How does a helical binder grip a surface where small greasy patches lie among charged and polar groups? This mostly helical site on the small subunit of bacterial acetolactate synthase poses that problem: covering its hydrophobic parts also draws water away from their polar neighbours.

The target's sequence is: MHKILSILVRNHPGVLSHVAGLFTRRGYNIESISAGETADPKITRITIVTYGDAKVIEQVIKQIRKLIDVVKVQELTYEDAVTRELLLLTIFVSMNRRPEVITVANTFGATVADIADETMTLEFAGNNLKINNIVKALGNFKIKELARTGLVAIPLESKLEQNNGYHH

The starting minibinder, 76 residues long, is: GLTPEQRAAREAAMLIKEAADRVTEILAGQVREAQEAYDNDPENTEENRQNLASMKRQLAKHLRDKAETLRRIAAQ

Computed backbone of the complex, before any changes:
């Protein structure tokens, strides 16, 4: 079972290690973790994508909520969140195959960040499925570098309105 | 005969067409895989449905862009 956790924390030293430590000490599989400032520079959003048993994940969430620096924990799914991740991908590309890579980039809405003698670097922001699909579309090229930021997620506000019913 | 400029333009157009054809084949394959995942999903999960729809949109966009590119080449 996949869960997306959006955790708002006070921006104090060591807080990220504290939250991550609850997962690692209990042996949970962290698929990705990201952190960044919110509109309030004193508050950081930590986004964790995890995979595991629902009851075990629920126990970890209860423990995260007990941490003094944790302001809010929100459980999200791919259906009720806006999710994005940045991909940077460098592939080996001969000059005569550059049009193929550019065509894929244009189709997916990726940006060519760099062209060198034997490589091209693409920048792409998308959800997990779209990132997997563009990497697969370029699967005939050898990867030199691949970097992913991990998912960032916030609630899908139109879905919240649907579920609450107060806009009908 | 073709001038050297006309010959270089023809070669570039051929590479662009070959790239577009290769990308068509790749995206069509990904649509087939997404369709198979959707058809073999007894739960009909929203993830598989959305991935199939997304890949179909990507292929459709590519085919439109390819048709436009080929029209521009033919007009030269």
């Amino acid at each position: 079972m996949h869960k997306i956790l959006s955790i708002l924390v006070r921006n104090h030293p060591g807080v990220l290690s504290h939250v991550a430590g609850l997962f690692t000490r209990r042996g949970y599989n962290i698929e990705s973790i990201s952190a960044g400032e919110t509109a309030d520079p004193k508050i950081t959003r930590i986004t964790i994508v995890t995979y595991g048993d629902a009851k075990v994940i629920e126990q970890v969430i209860k423990q995260i909520r007990k941490l003094i620096d944790v302001v809010k924990v929100q459980e999200l799914t791919y259906e009720d969140a806006v999710t994005r991740e940045l991909l940077l991908l460098t592939i080996f590309v001969s000059m005569n195959r550059r049009p193929e890579v550019i065509t894929v980039a244009n189709t997916f809405g990726a940006t060519v960040a760099d062209i060198a003698d034997e490589t091209m670097t693409l920048e792409f922001a998308g959800n997990n499925l779209k990132i997997n699909n563009i990497v697969k579309a370029l699967g005939n090229f050898k990867i030199k570098e691949l970097a992913r930021t991990g998912l960032v997620a916030i609630p899908l506000e139109s879905k919240l309105e649907q579920n609450n019913g107060y806009h009908h | 005969g073709l001038t050297p400029e006309q010959r270089a333009a023809r070669e570039a157009a051929m590479l662009i067409k070959e790239a577009a054809d290769r990308v068509t084949e790749i995206l069509a394959g990904q649509v087939r895989e997404a369709q198979e995942a959707y058809d073999n999903d007894p739960e009909n999960t929203e993830e598989n449905r959305q991935n199939l729809a997304s890949m179909k949109r990507q292929l459709a966009k590519h085919l439109r862009d390819k048709a436009e590119t080929l029209r521009r080449i033919a007009a030269q």

All structures and binding effects here are model predictions, so experiments might show something different. Each round makes one or two swaps in the running best and is judged against it.

Q: I16L with Q58H: keep or toss, binding-wise?

A: Keep; predicted binding improves, making this the running best. On the binder's second helix, His58 lies against target Thr107 and Phe108, as glutamine did. Position 16, on the first helix, has no lasting target contact before or after. The swaps arrive together, so neither can claim the gain.

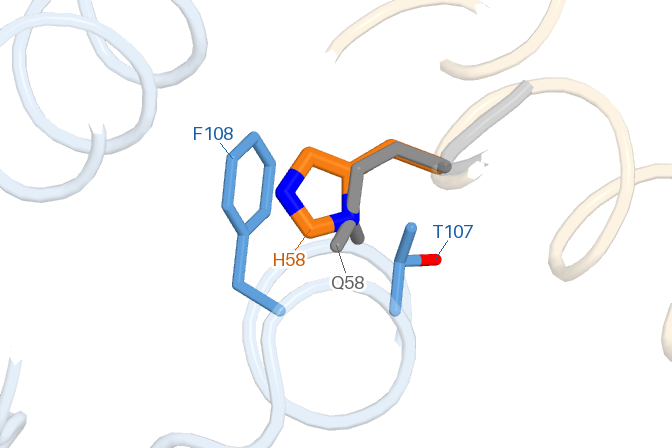
Q58H beside target Thr107 and Phe108, with the old side chain gray, the new one orange and target residues blue. Each close-up shows one of several predicted models, with close polar atoms joined by dashes; the text goes by what most predictions agree on, which may be fewer bonds.

Q: Would L15F likely compromise the binder's hold on the target?

A: Yes, the hold probably weakens, so leucine stays. Either side chain at this first-helix position only grazes target Asn96 and Pro99. The larger ring adds no packing, and the contacts do not explain the loss.

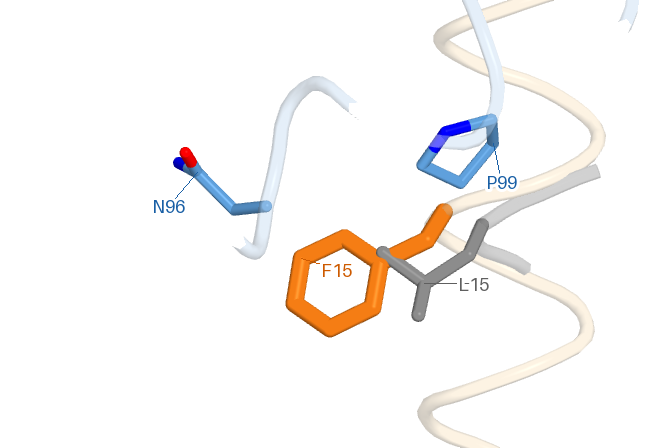
L15F near target Asn96 and Pro99.

Q: Could you tell me whether Q30F binds more tightly or more loosely than the running best?

A: Much more loosely, by prediction. Binder Gln30, on the first helix, hydrogen-bonds to the backbone of target Asn133 while resting against Lys136 and Ala137. Phenylalanine preserves the packing but cannot make the bond, probably leaving a covered backbone group without a partner. Binder Val23 also loses touch with target Glu100.

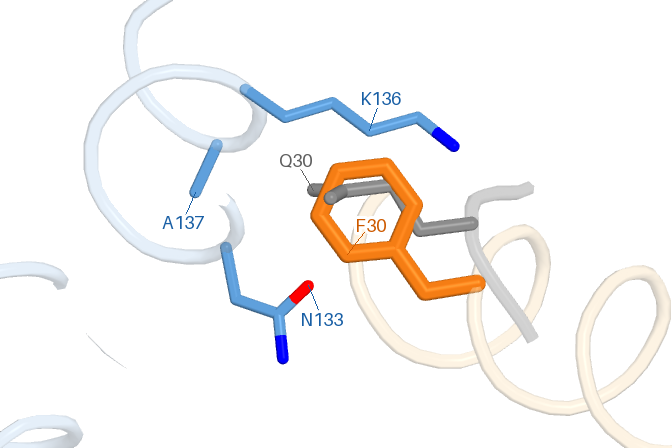
Q30F with target Asn133, Lys136 and Ala137.

Q: K61Y: keep or toss?

A: Toss; computed binding worsens. Binder Lys61, on the second helix, hydrogen-bonds to the backbone of target Asn106 and leans on Thr107. Tyrosine retains only the Thr107 contact. Binder Leu15 gains packing against target Asn96, but that apparently fails to make up for the missing bond.

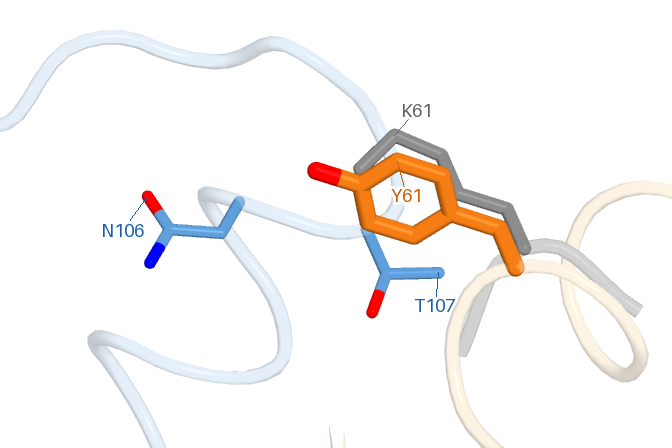
K61Y with target Asn106 and Thr107.

Q: Would K61E, at the same position, likely compromise the hold?

A: Yes, the expected loss is severe. The variant has no reliable bound arrangement, so its contacts are unknown. Lysine can donate a hydrogen bond to the backbone carbonyl of target Asn106, whereas charged glutamate cannot and may be repelled by that oxygen.

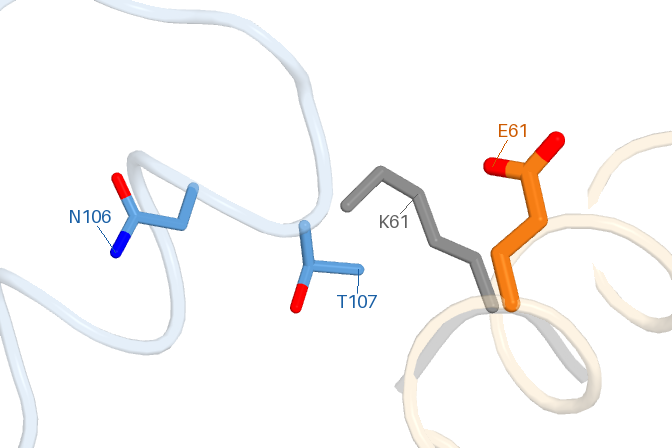
K61E laid onto the earlier design's pose, beside target Asn106 and Thr107.

Q: Does A19K with M55S bind more tightly or more loosely than the running best?

A: Far more loosely in the prediction, with no trustworthy placement on the target. Binder Ala19, on the first helix, normally nestles against target Pro99 and Glu100, while binder Met55, on the second, meets target Asn133. Lysine may crowd the first spot and serine may underfill the second, but their effects cannot be separated.

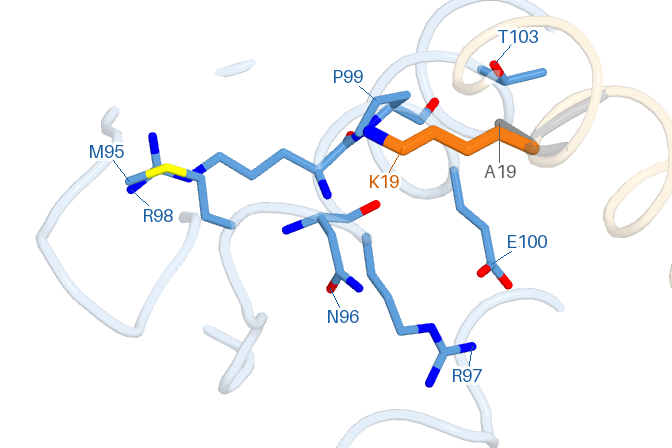
A19K laid onto the earlier design's pose, among target residues including Pro99, Glu100 and Thr103.

Q: T45A with S54Y: keep or toss?

A: Keep; modelled binding improves, and both second-helix swaps join the running best. Binder Ser54 only brushes target Lys130 and Asn133, whereas tyrosine reaches far enough to lie against Lys130. Position 45 makes no steady contact either way. Elsewhere, binder Leu15 and Met55 gain packing with target Asn96 and Phe108, respectively, while binder Lys61 slips off target Thr107. The ring's reach is a plausible contributor, though neither swap is tested alone.

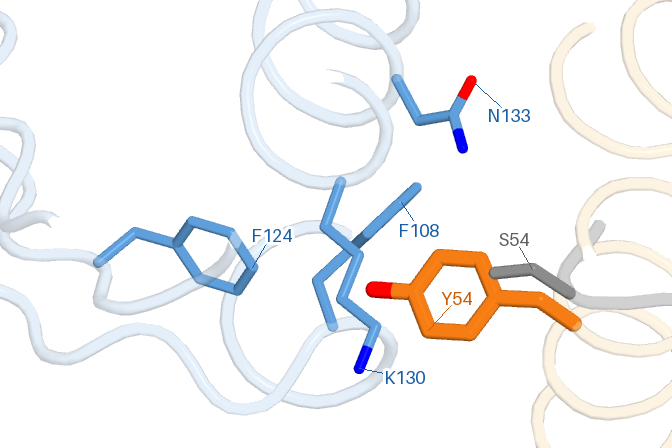
S54Y with target Phe108, Phe124, Lys130 and Asn133.

Q: Would L15E with R22Y likely compromise the hold?

A: Yes, probably by a wide margin, and no dependable complex emerges. In the running best, Leu15 touches target Asn96, and Arg22, also on the binder's first helix, forms a salt bridge with target Glu100. Tyrosine cannot supply that charge pairing, and glutamate makes a greasy position acidic. Either could contribute.

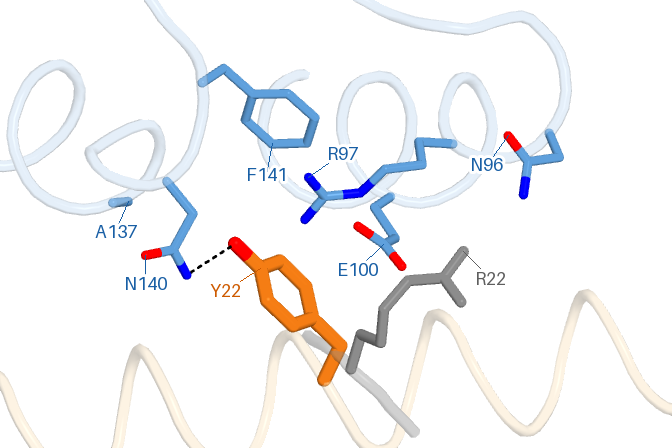
R22Y among target residues including Asn96, Arg97 and Glu100.

Q: Would you tell me whether I26V with K61I binds more tightly or more loosely?

A: More loosely, according to the model. At binder position 26, on the first helix, the shorter valine still reaches target Ala137. Binder Ile61, however, loses the bond to the target's Asn106 backbone and finds no steady replacement. Binder His58 also loses a hydrogen bond to the target's Thr107 backbone, although binder Tyr54 gains contact with target Phe108. The decline fits the earlier Lys61 swaps, but valine may share the blame.

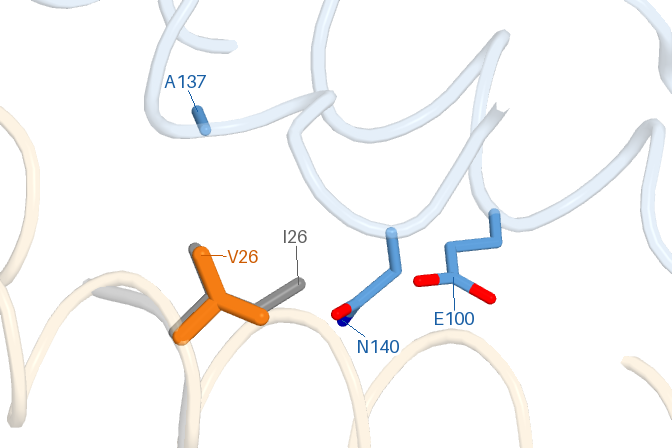
I26V with target Glu100, Ala137 and Asn140.

Q: H62L: keep or toss, binding-wise?

A: Toss; binding is predicted to worsen. Histidine and leucine alike only skim target Thr103 and Thr107 from the binder's second helix. Binder Leu15 loses its contact with target Asn96, but nothing at position 62 itself clearly accounts for the result.

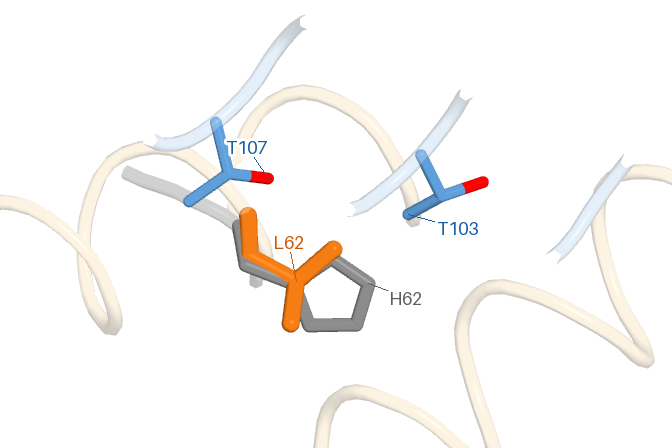
H62L near target Thr103 and Thr107.

Q: Would H58V likely compromise the hold?

A: Unlikely; the hold is predicted to tighten, and Val58 enters the running best. Histidine lies against target Thr107 and Phe108 and bonds to the Thr107 backbone, while valine keeps only the Phe108 contact. Meanwhile, binder Tyr54 settles against Phe108, and binder Gln30 adds hydrogen bonds to the target's Asn133 side chain and Ala137 backbone. A compact hydrophobic residue may let both helices seat better, repaying a lost bond with gains elsewhere.

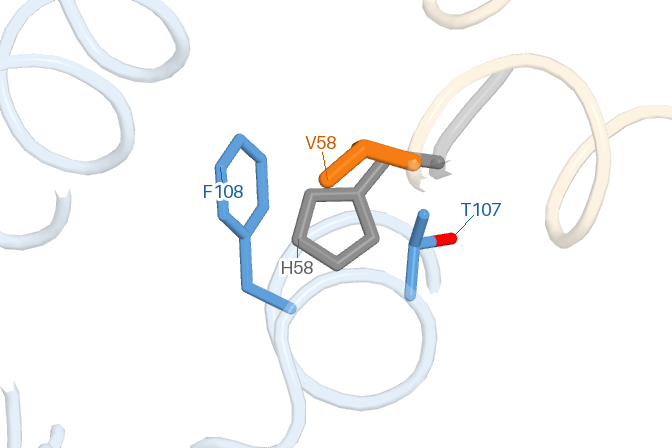
H58V with target Thr107 and Phe108.

Q: Does L27Q bind more tightly or more loosely than the running best?

A: More loosely, as modelled. Binder Leu27, on the first helix, presses against target Phe108. Glutamine trades that for a hydrogen bond to target Thr107, which binder Val58 now touches too. Binder Gln30 loses its newly gained bonds and its packing with target Lys136. Nonpolar cover for the aromatic ring seems worth more than the added polar contact.

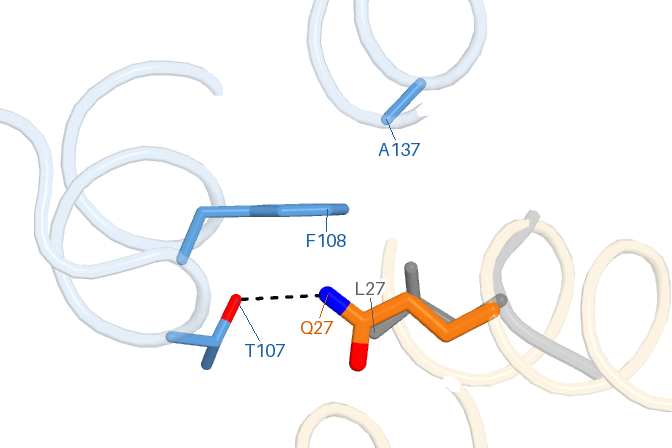
L27Q with target Thr107, Phe108 and Ala137.

Q: R22F with Y54F: keep or toss?

A: Toss; computed binding weakens. Binder Phe22 still touches target Glu100 but cannot form the salt bridge. Binder Phe54 retains target Phe108 and Lys130 and adds Leu129 and Asn133, while binder Gln30 loses its bond to the Asn133 side chain. Broader packing apparently does not offset the polar losses, though each swap's share is unknown.

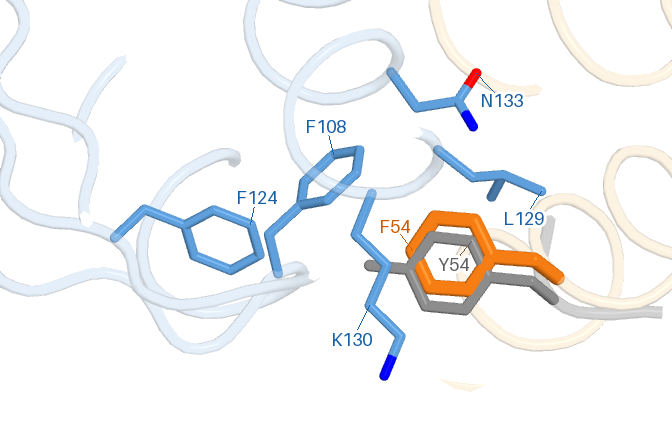
Y54F with target Phe108, Phe124, Leu129, Lys130 and Asn133.

Q: Would R57Q likely compromise the hold?

A: Unlikely; the predicted hold stays about the same, and the running best keeps arginine. Neither side chain at this second-helix position engages the target steadily, which probably explains why removing the charge matters so little.

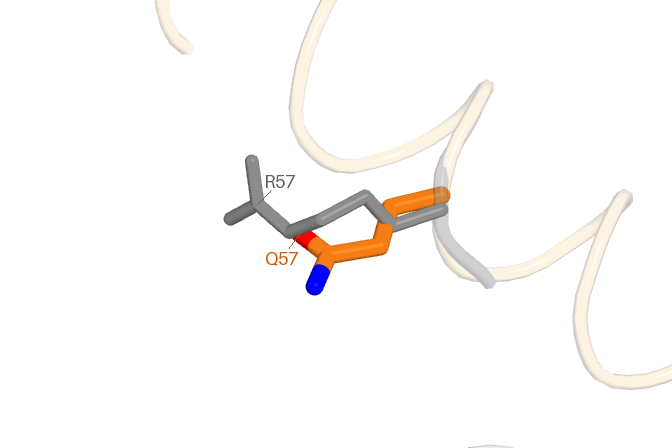
R57Q, with no target residue close enough to be drawn.

Q: Could you tell me whether L15H binds more tightly or more loosely?

A: Neither; it is expected to bind about as well, and leucine stays. Histidine gives up leucine's contact with target Asn96 at no evident cost, suggesting that this contact contributes little.

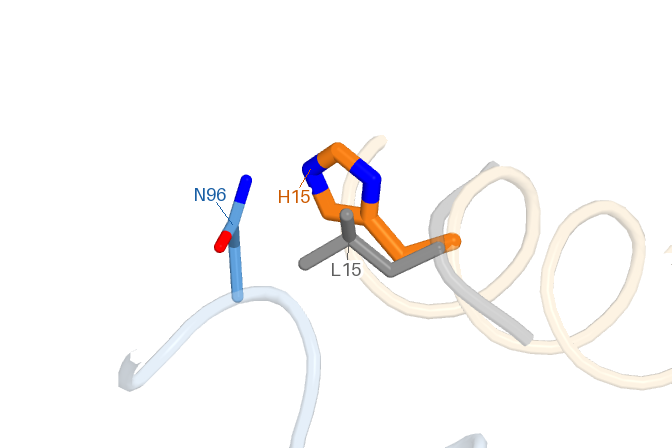
L15H near target Asn96.

Q: Q30M with Y54K: keep or toss?

A: Toss; predicted binding falls sharply. Binder Met30 fits against target Asn133, Lys136 and Ala137 but makes none of glutamine's hydrogen bonds. Binder Lys54 loses the ring's contact with target Phe108 and lies against target Lys130, bringing positive charges together. Binder Met55 also parts from Phe108. Both swaps have plausible costs.

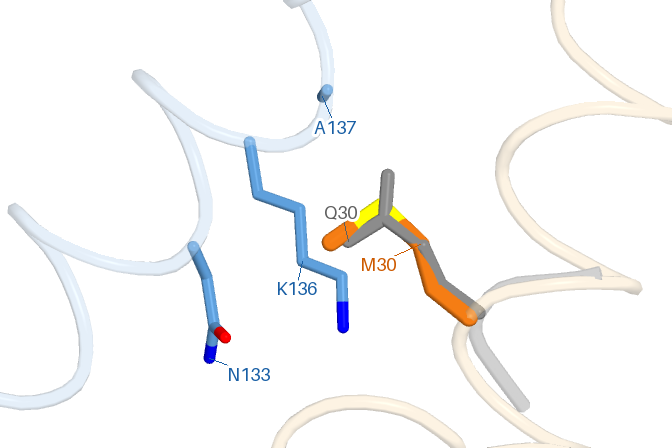
Q30M with target Asn133, Lys136 and Ala137.

Q: Would R22E with Y54H likely compromise the hold?

A: Yes, the modelled hold is far weaker. Binder Glu22 escapes arginine's like-charge encounter with target Arg97, but faces target Glu100 with a negative charge where the salt bridge was. Binder His54 keeps tyrosine's partners, adds packing with target Leu129 and Asn133, and hydrogen-bonds to the latter. Binder Gln30 loses its own bond to that side chain, and binder Arg57 now sits near the positive target Lys130. The charge reversal is a reasonable suspect, but it is not isolated.

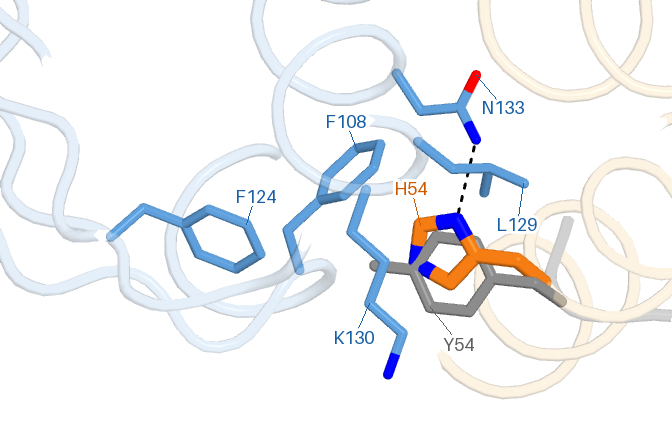
Y54H with target Phe108, Phe124, Leu129, Lys130 and Asn133.

Q: Does Y54K alone bind more tightly or more loosely than the running best?

A: Far more loosely, by prediction, and the binder cannot be placed with confidence. Tyrosine spans target Phe108 and Lys130, so lysine probably both sacrifices aromatic packing and introduces repulsion. This swap is costly even with binder Gln30 intact.

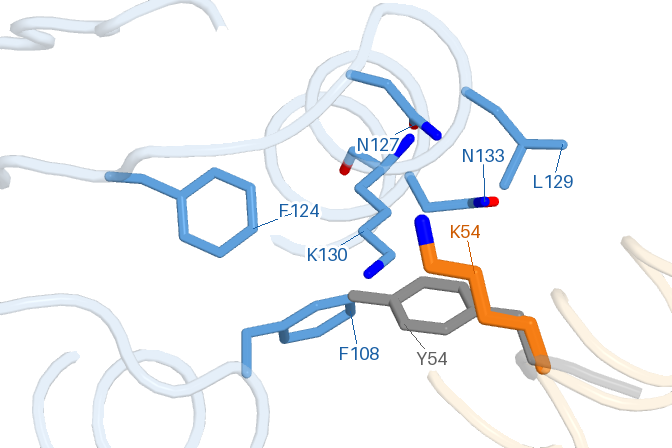
Y54K laid onto the earlier design's pose, among target residues including Phe108, Lys130 and Asn133.

Q: Which design comes out best overall?

A: The one from round 11, whose predicted binding is far better than the start's. It carries I16L, T45A, S54Y and Q58V, the last by way of histidine.

Its sequence is: GLTPEQRAAREAAMLLKEAADRVTEILAGQVREAQEAYDNDPENAEENRQNLAYMKRVLAKHLRDKAETLRRIAAQ

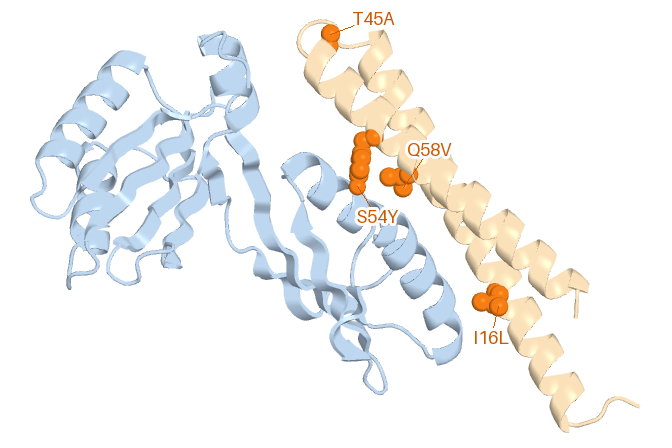
The whole final complex, with the target pale blue, the binder pale orange and side chains that differ from the start as orange spheres.

Q: What does this target want from a binder?

A: The predictions favor a hydrophobic cluster around target Phe108, built from binder Leu27, Met55, a compact Val58 and an aromatic residue at 54, where tyrosine also reaches target Lys130. Around that cluster, they favor well-matched polar partners: binder Gln30 bonding to target Asn133 and Ala137, binder Lys61 donating to the target's Asn106 backbone and, judging only from paired swaps, binder Arg22 opposite target Glu100.

Binder Ala19, Val23 and Ile26 supply further nonpolar packing, while binder Glu33 pairs with target Lys136 and binder Asn51 bonds to target Asn133, though none is tested alone. Binder position 57 tolerates glutamine, and 15 tolerates histidine but not phenylalanine.

The predictions argue against replacing the binder's hydrogen-bonding residues at 30 and 61 with greasy or aromatic ones, putting acids at 61 or probably 22, or using lysine at 54, glutamine at 27 or leucine at 62.